Substitutions in a minibinder against a 4Fe-4S Mo/W bis-MGD-type domain-containing protein

The target is a 4Fe-4S Mo/W bis-MGD-type domain-containing protein.

Target sequence: MTVYKFTCIICPLSCDIEVKVENGEIKEIKGYTCPRGKEWAIEEIKNPKRVVMSVIKVKNGNMPTVSVKTTKPIPKTKIPELMKLLAEIEVEAPIKVGQIILENPLGLDTKIVATREVERA

Starting binder: SEYDIEKIFNELLEFLAEALGNGGFMATLEEEGEDTYIITVNVSKNAKNAKNLAKIIAELLSKLKLPNAKVEAEEVDDDILEFTITIPKEDLQ

Folding the sequences together gives this model.
Amino acid sequence: MTVYKFTCIICPLSCDIEVKVENGEIKEIKGYTCPRGKEWAIEEIKNPKRVVMSVIKVKNGNMPTVSVKTTKPIPKTKIPELMKLLAEIEVEAPIKVGQIILENPLGLDTKIVATREVERA
Amino acid sequence: SEYDIEKIFNELLEFLAEALGNGGFMATLEEEGEDTYIITVNVSKNAKNAKNLAKIIAELLSKLKLPNAKVEAEEVDDDILEFTITIPKEDLQ
């Protein structure tokens, strides 16, 4: 059983909504004060988004890879496609923390940025 | 606690990069309830060592002194294996 906790931003009340999910089904939703908050929480569950991390190949670096992450959450269903895209990418050292590797990969509203430094070999 | 979850997650990423070769996986970290961390790793079926990855991850978890951590593997697409690593927060205390 997975419990999701949200602070609703739909209205000034800022309700603390809790959603219990089991076997991919919503079992309980509580803490909302209006139908809009409930509906918003359900949509967050139906289209889950995640910040993802991975590694990308580095050419001429003191390490063969650099860790990267998305700057914003992406739809979980897009992870397989993004993984295949990143597997084909190689970046030239040096690489700095926060360096943008890709903007809007797959048309997604996110960027791929380095999370560590890699020096030239 | 001696280990924090971000350090464990980063060590896992570095280990996976070495074991699988470059760019063959994605990982996420999330909390389940108030007592559990879930790390999800998606790996191409064609990646190096993909078939042995559950065993490899289990060995890493043992070295990190996470006695109640578990690894489960599932095929979630024609080309993707998903490894779910469950880490009780009590192991991090």

All structures and changes in binding described here come from computation, not measurement.

Problem: What happens when the binder's second strand changes from N to Y at position 42?

Solution: The substitution is expected to enhance affinity greatly. Both the old N42 and the new Y42 rest against I79, in a target helix. The partner is unchanged, so the likely benefit is that a broad aromatic ring covers this hydrophobic side chain better than a small polar amide does. This design becomes the baseline.

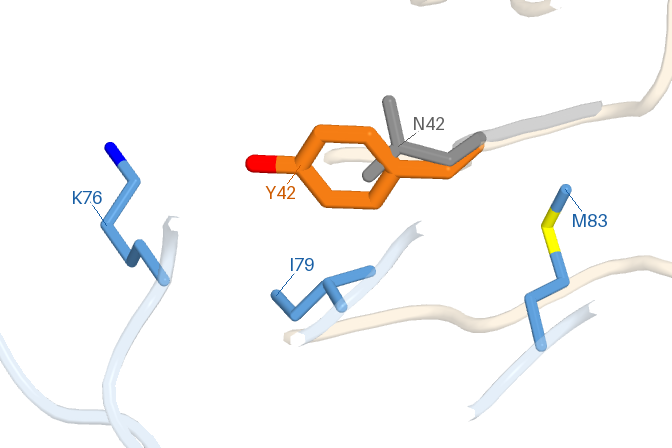
N to Y at position 42 near target K76, I79 and M83, with the old side chain gray, the new one orange and target residues blue. Here and below, any dashes link polar atoms that lie close in one sampled model; a bond that most other predictions lack is treated as absent in the text.

Problem: How does the binder's first helix take L to N at position 13 and A to S at position 17?

Solution: Predicted affinity falls. L13 packs against target M53, which N13 only grazes. S17 gains a hydrogen bond to target T65 but gives up the packing of A17 on target V55. One polar bond apparently cannot repay the lost hydrophobic contact, and the baseline stays.

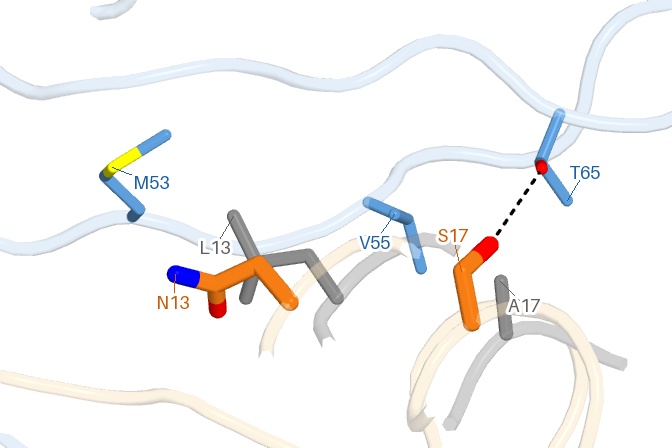
L to N at position 13 and A to S at position 17, with target M53, V55 and T65.

Problem: What is the effect of Y to L at binder position 42?

Solution: A large reduction in affinity is expected. Leucine still meets target I79, as tyrosine does, while the salt bridge from binder D79 to target K84 disappears. Hydrophobicity alone seems insufficient here, and the ring's reach or flat shape may matter. Y42 is kept.

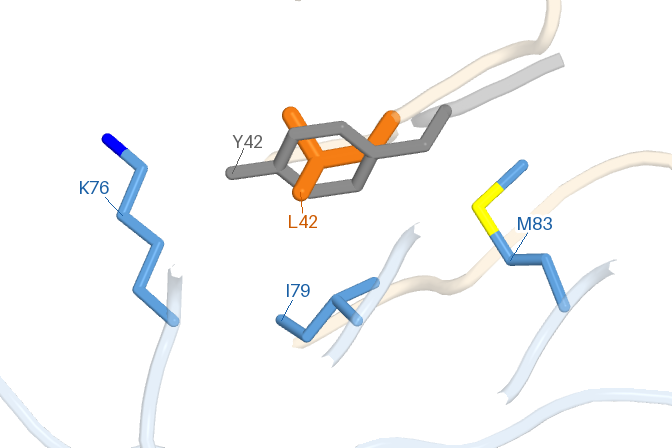
Y to L at position 42, with target K76, I79 and M83.

Problem: What does E to A at position 30 do in the binder's first strand?

Solution: This trial is expected to reduce affinity sharply. E30 lies against target R50 and forms a salt bridge with it, whereas the short, uncharged alanine scarcely reaches it. A new contact between binder E34 and target K5 does not compensate. Since this is a lone substitution, it argues strongly for the charge pair, and E30 stays.

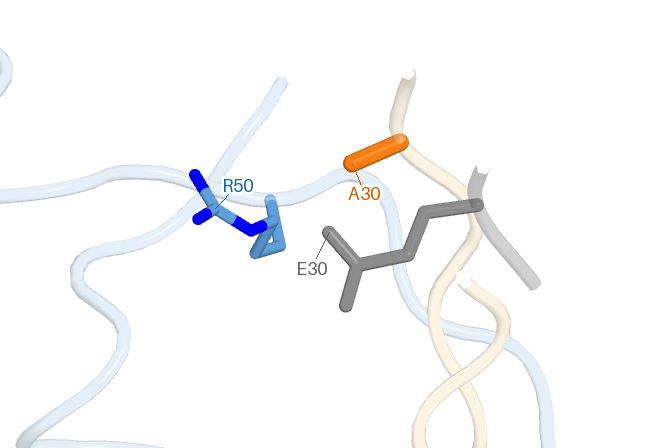
E to A at position 30, with target R50.

Problem: How does the binder fare with L to R at position 13 and S to G at position 44?

Solution: Affinity is predicted to drop steeply, so neither is kept. R13 trades leucine's packing on target M53 for glancing contact with M53 and S67. Position 44, in the second strand, only brushes target M83 either way. The lost packing is a plausible cause, though glycine may also destabilize the strand.

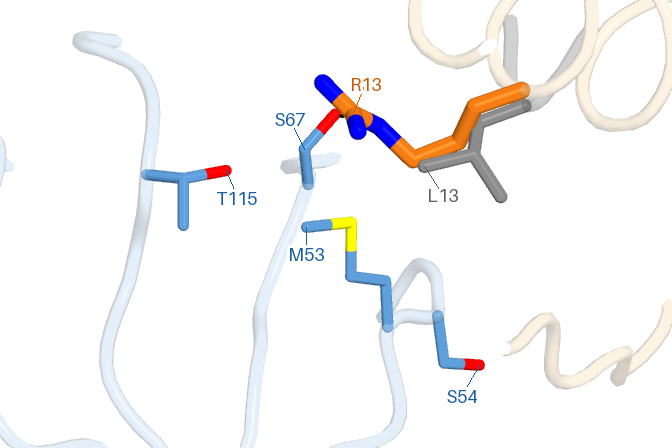
L to R at position 13, with target M53, S54, S67 and T115.

Problem: What follows from M to N at binder position 26 and S to L at position 44?

Solution: The pair is expected to reduce affinity greatly, and the binder can no longer be placed reliably. In the baseline, M26 extends from the first strand into a largely hydrophobic patch formed by target V52, S54, I79, L82, M83 and L86. An amide may suit that patch poorly, or L44 may crowd the area near target M83. Both are discarded.

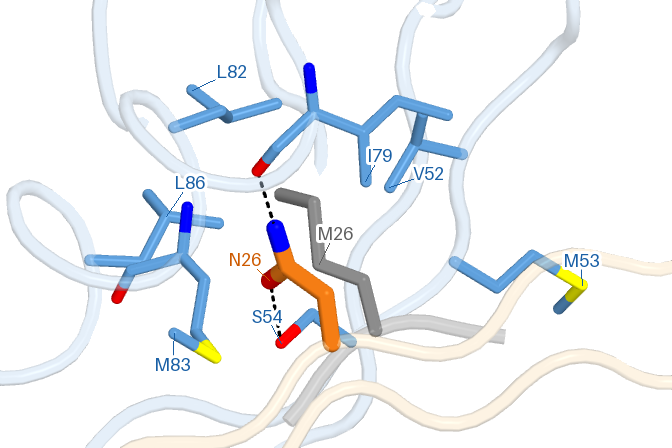
M to N at position 26, with target V52, M53, S54, I79, L82, M83 and L86.

Problem: What about F to D at position 9 and N to M at position 10, in the binder's first helix?

Solution: Expected affinity is essentially unchanged. D9 lies against target M53 as F9 does, and position 10 swaps a faint contact with M53 for faint ones with target S67 and T115. An aromatic ring seems dispensable at position 9. The baseline remains.

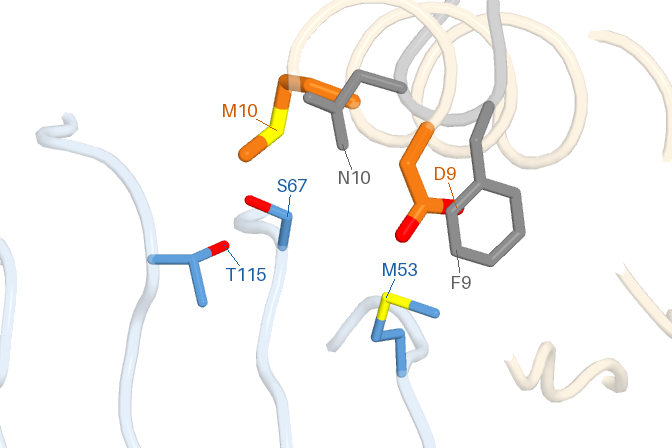
F to D at position 9 and N to M at position 10, with target M53, S67 and T115.

Problem: What comes of G to S at binder position 23 and S to T at position 44?

Solution: Together they are expected to reduce affinity and are dropped. Position 23, in a loop, skims target V55 before and after, and position 44 likewise skims target M83. The contacts do not explain the loss, although the loop may need glycine's flexibility.

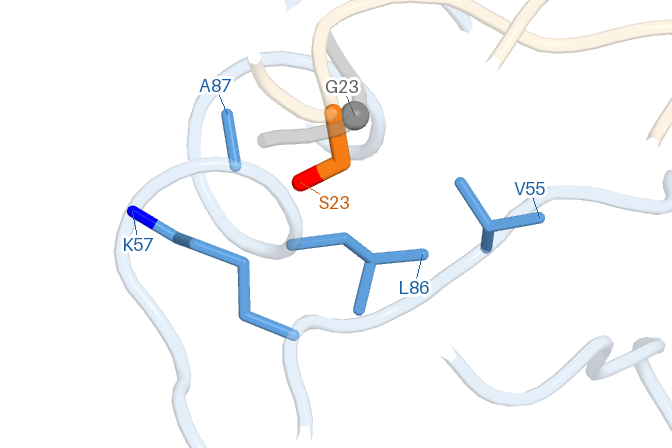
G to S at position 23, with target V55, K57, L86 and A87.

Problem: How does the binder respond to A to L at position 17 and F to K at position 25?

Solution: Predicted affinity falls a long way, and no dependable bound arrangement emerges. In the baseline, A17 and F25 both pack against target V55, and F25 makes a backbone hydrogen bond to target S54. Lysine would bring charge into this hydrophobic cluster, and leucine might fit it badly. Either could be responsible, and neither is retained.

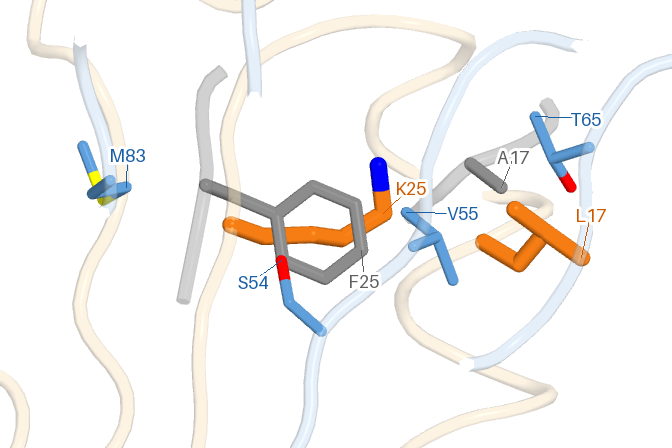
A to L at position 17 and F to K at position 25, with target S54, V55, T65 and M83.

Problem: What results from A to E at binder position 17 and T to L at position 28?

Solution: Little change in affinity is expected. E17 keeps alanine's contact with target V55 and adds a salt bridge to target R116, already the partner of binder E14. L28, in the first strand, sits against target R50 and V52 just as threonine does. The extra charge pair brings no evident net gain, so the baseline holds.

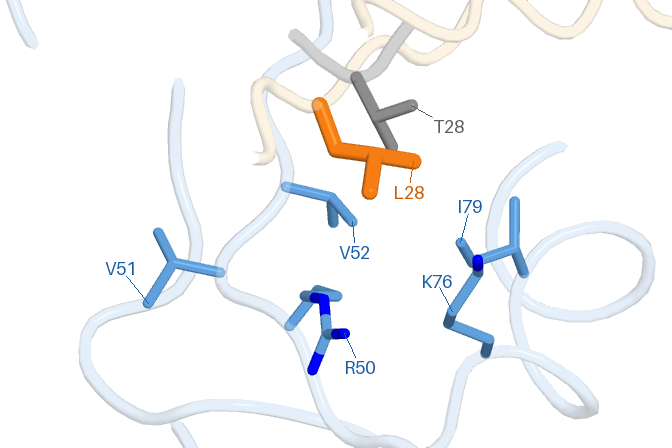
T to L at position 28, with target R50, V51, V52, K76 and I79.

Problem: What do N to L at binder position 10 and Y to V at position 42 do together?

Solution: They are expected to reduce affinity. Position 10 remains only marginally in touch with target M53. V42 keeps the contact with target I79 and adds M83, but binder I80 loses its own packing on M83. Removal of the ring is the likelier cause, given the leucine result at position 42. The baseline is unchanged.

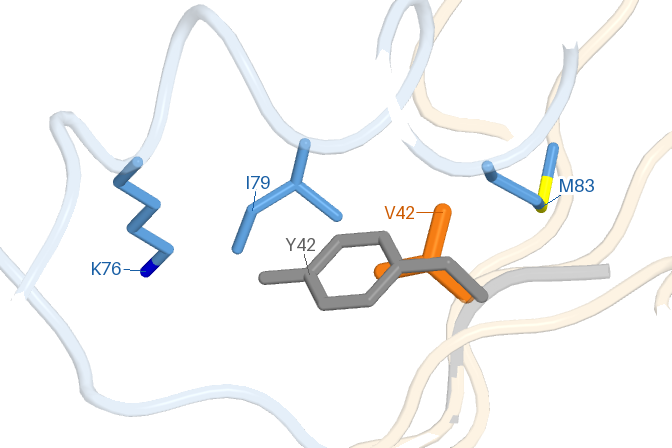
Y to V at position 42, with target K76, I79 and M83.

Problem: What is the effect of M to K at binder position 26 with E to A at position 30?

Solution: A severe loss of affinity is predicted, with the binder's placement left uncertain. The pair removes the salt bridge to target R50 and puts a charge where methionine meets the hydrophobic patch. Alanine at position 30 is very costly by itself, so lysine's share is unknown. Both are set aside.

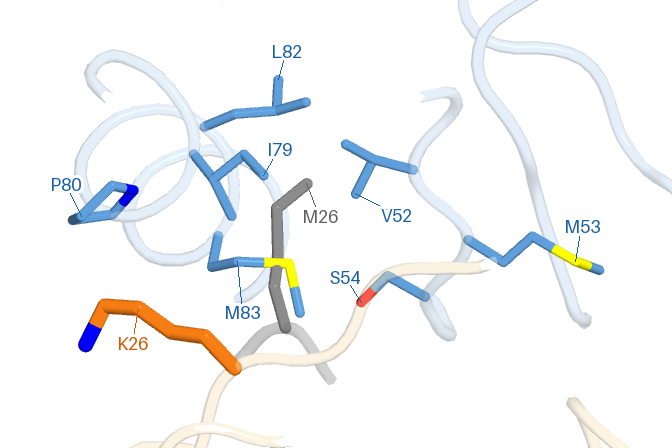
M to K at position 26, with target V52, M53, S54, I79, P80, L82 and M83.

Problem: How does the binder's first strand take F to L at position 25 and T to K at position 28?

Solution: This is expected to reduce affinity markedly, and the modelled complex becomes unreliable. Leucine may cover target V55 less well than F25 does, while lysine would place a positive charge beside target R50, where T28 packs. The two effects cannot be separated, and the baseline stays.

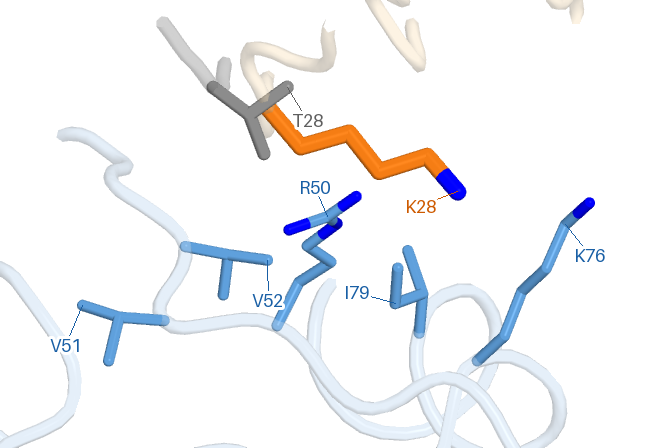
T to K at position 28, with target R50, V51, V52, K76 and I79.

Problem: What does N to G at position 22 do in the binder loop after the first helix?

Solution: Affinity is expected to stay about level. N22 rests on target K57, whereas G22 only brushes target V55 and T65. The contact with K57 therefore seems to contribute little. With no clear gain, N22 remains.

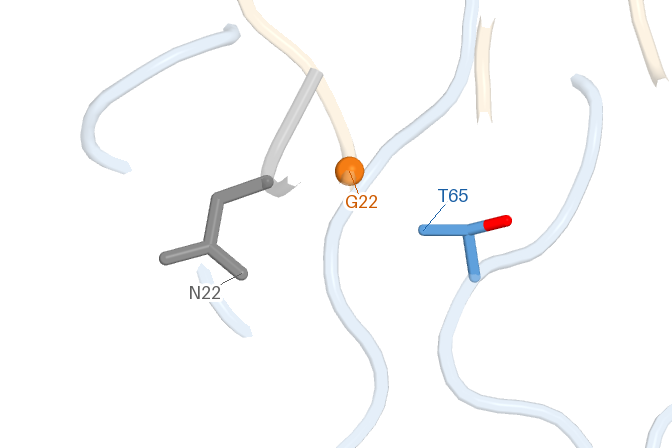
N to G at position 22, with target T65 and the old binder overlaid on the new pose.

Problem: What happens with F to K at binder position 9 and A to I at position 27?

Solution: The pair is expected to enhance affinity. K9 lies against target M53, as phenylalanine does. I27, in the first strand, preserves alanine's backbone hydrogen bond to M53 and adds side-chain packing on it, while binder L13 gains contact with target S54. Isoleucine suits strands and may fill space beside M53, though its effect is not isolated. Both substitutions enter the baseline.

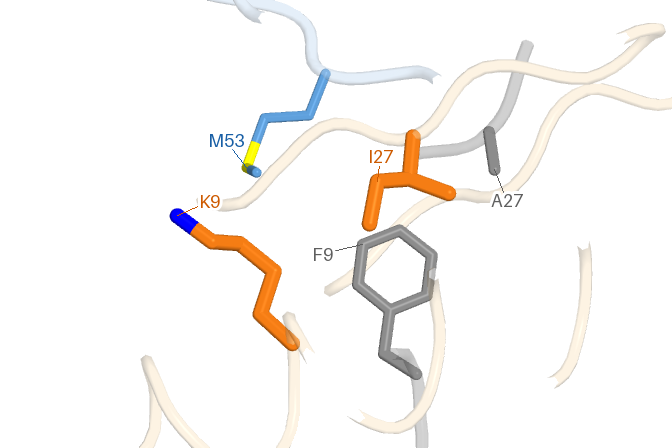
F to K at position 9 and A to I at position 27, with target M53.

Problem: What follows from K to Q at binder position 9?

Solution: No appreciable shift in affinity is predicted. Q9 makes only light contact with target M53, where K9 packs against it. Neither that packing nor the charge seems important, which points toward I27 as the source of the previous gain. K9 stays in the baseline.

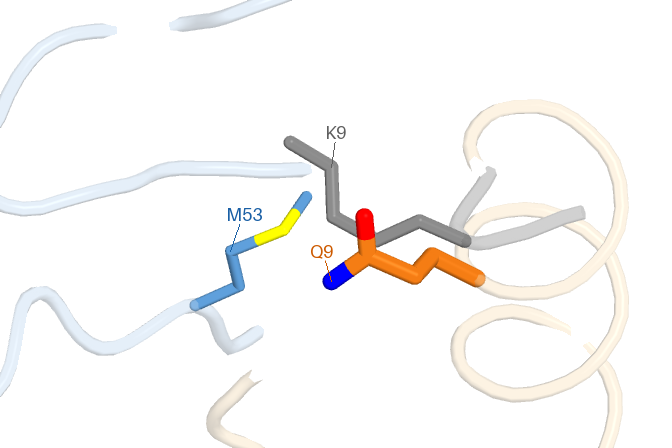
K to Q at position 9, with target M53.

Problem: How does the binder fare with A to L at position 17 and Y to I at position 42?

Solution: Expected affinity declines sharply. L17 packs on target T65 instead of V55, and binder L13 loses contact with target S54, suggesting a disturbed fit along the helix. I42 still meets target I79 but, like leucine and valine, lacks tyrosine's ring. Either substitution could contribute, and both are dropped.

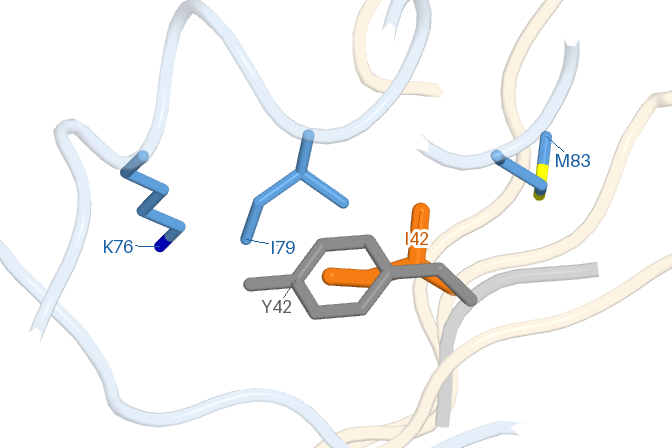
Y to I at position 42, with target K76, I79 and M83.

Problem: What comes of G to Q at binder position 24 and M to H at position 26?

Solution: These substitutions are expected to reduce affinity. Q24 loses the loop glycine's light contact with target M83 and A87. H26 keeps target V52, I79 and M83 but not L82 or L86. The binder shifts, gaining a hydrogen bond from its N10 to target T115 and packing from its E14 to target M63. Meanwhile binder T28, E30 and Y42 stop packing on target V52, R50 and I79 respectively. That trade appears unfavorable, and the baseline stands.

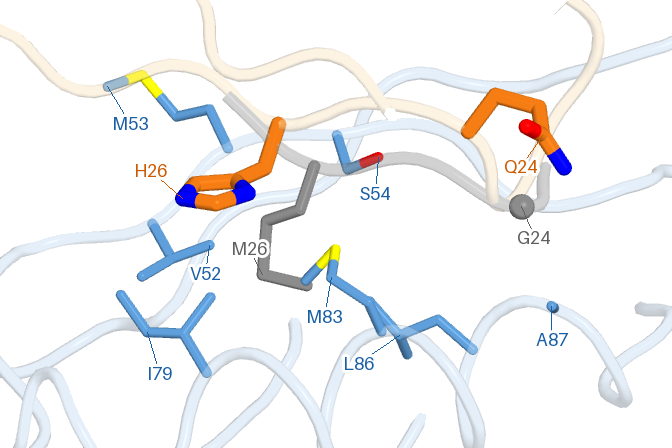
G to Q at position 24 and M to H at position 26, with target V52, M53, S54, I79, M83, L86 and A87.

Problem: What results from M to A at binder position 26 and I to T at position 80?

Solution: The combination is expected to enhance affinity. A26 retains only target M83 from methionine's broad patch. T80, in the fourth strand, keeps target P80 but loses M83, and binder E30 no longer packs on target R50, though their salt bridge persists. These losses do not explain the gain. Smaller side chains might let the surfaces settle together, but neither substitution can be credited alone. Both are carried forward.

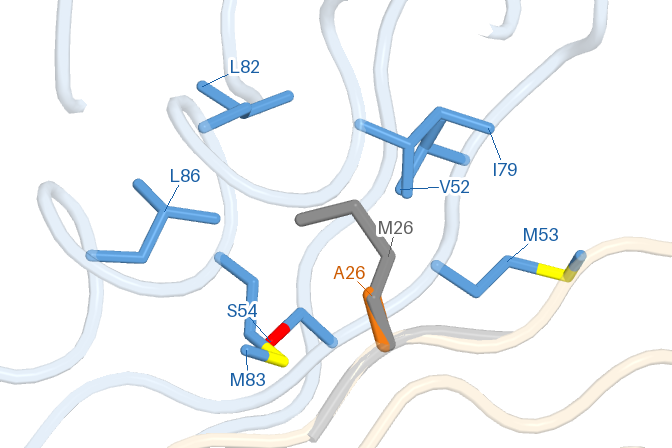
M to A at position 26, with target V52, M53, S54, I79, L82, M83 and L86.

This last baseline is the best design overall, with a confidently modelled interface and far higher predicted affinity than the start. It carries K9, A26, I27, Y42 and T80.

Final binder: SEYDIEKIKNELLEFLAEALGNGGFAITLEEEGEDTYIITVYVSKNAKNAKNLAKIIAELLSKLKLPNAKVEAEEVDDDTLEFTITIPKEDLQ

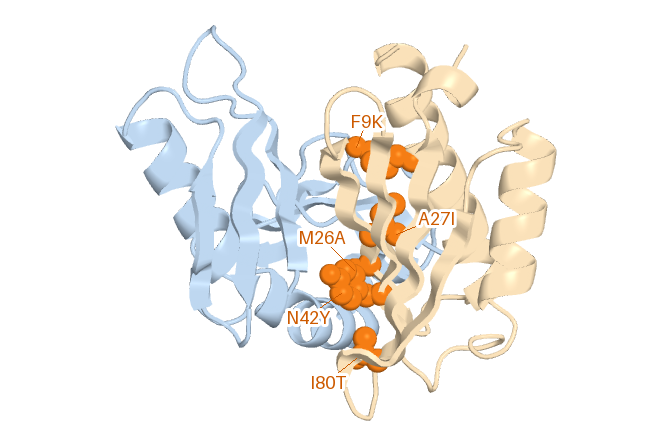
The final complex, with the target pale blue, the binder pale orange and side chains that differ from the start as orange spheres.

For this target, the predictions favor a binder strand that hydrogen bonds to target M53 and S54 through the backbone of positions 27 and 25. The clearest side-chain preferences are tyrosine at binder position 42, against target I79, and glutamate at 30, paired with target R50. Hydrophobic cover for target M53 and V55 also looks valuable, with binder L13, A17 and F25 retained and isoleucine probably helping at 27. Binder E14 and D79 add salt bridges to target R116 and K84, though neither is substituted here.

Binder position 26 appears to need a nonpolar side chain but not a large one, since alanine is favored alongside T80. Positions 9 and 22 look tolerant. The predictions argue against aliphatic replacements for Y42 and against removing the acid at 30. Less certainly, because the evidence comes from paired substitutions, they disfavor polar or charged residues at 13 and 26, leucine at 17, lysine facing target R50, and replacing F25 or the loop glycines at 23 and 24.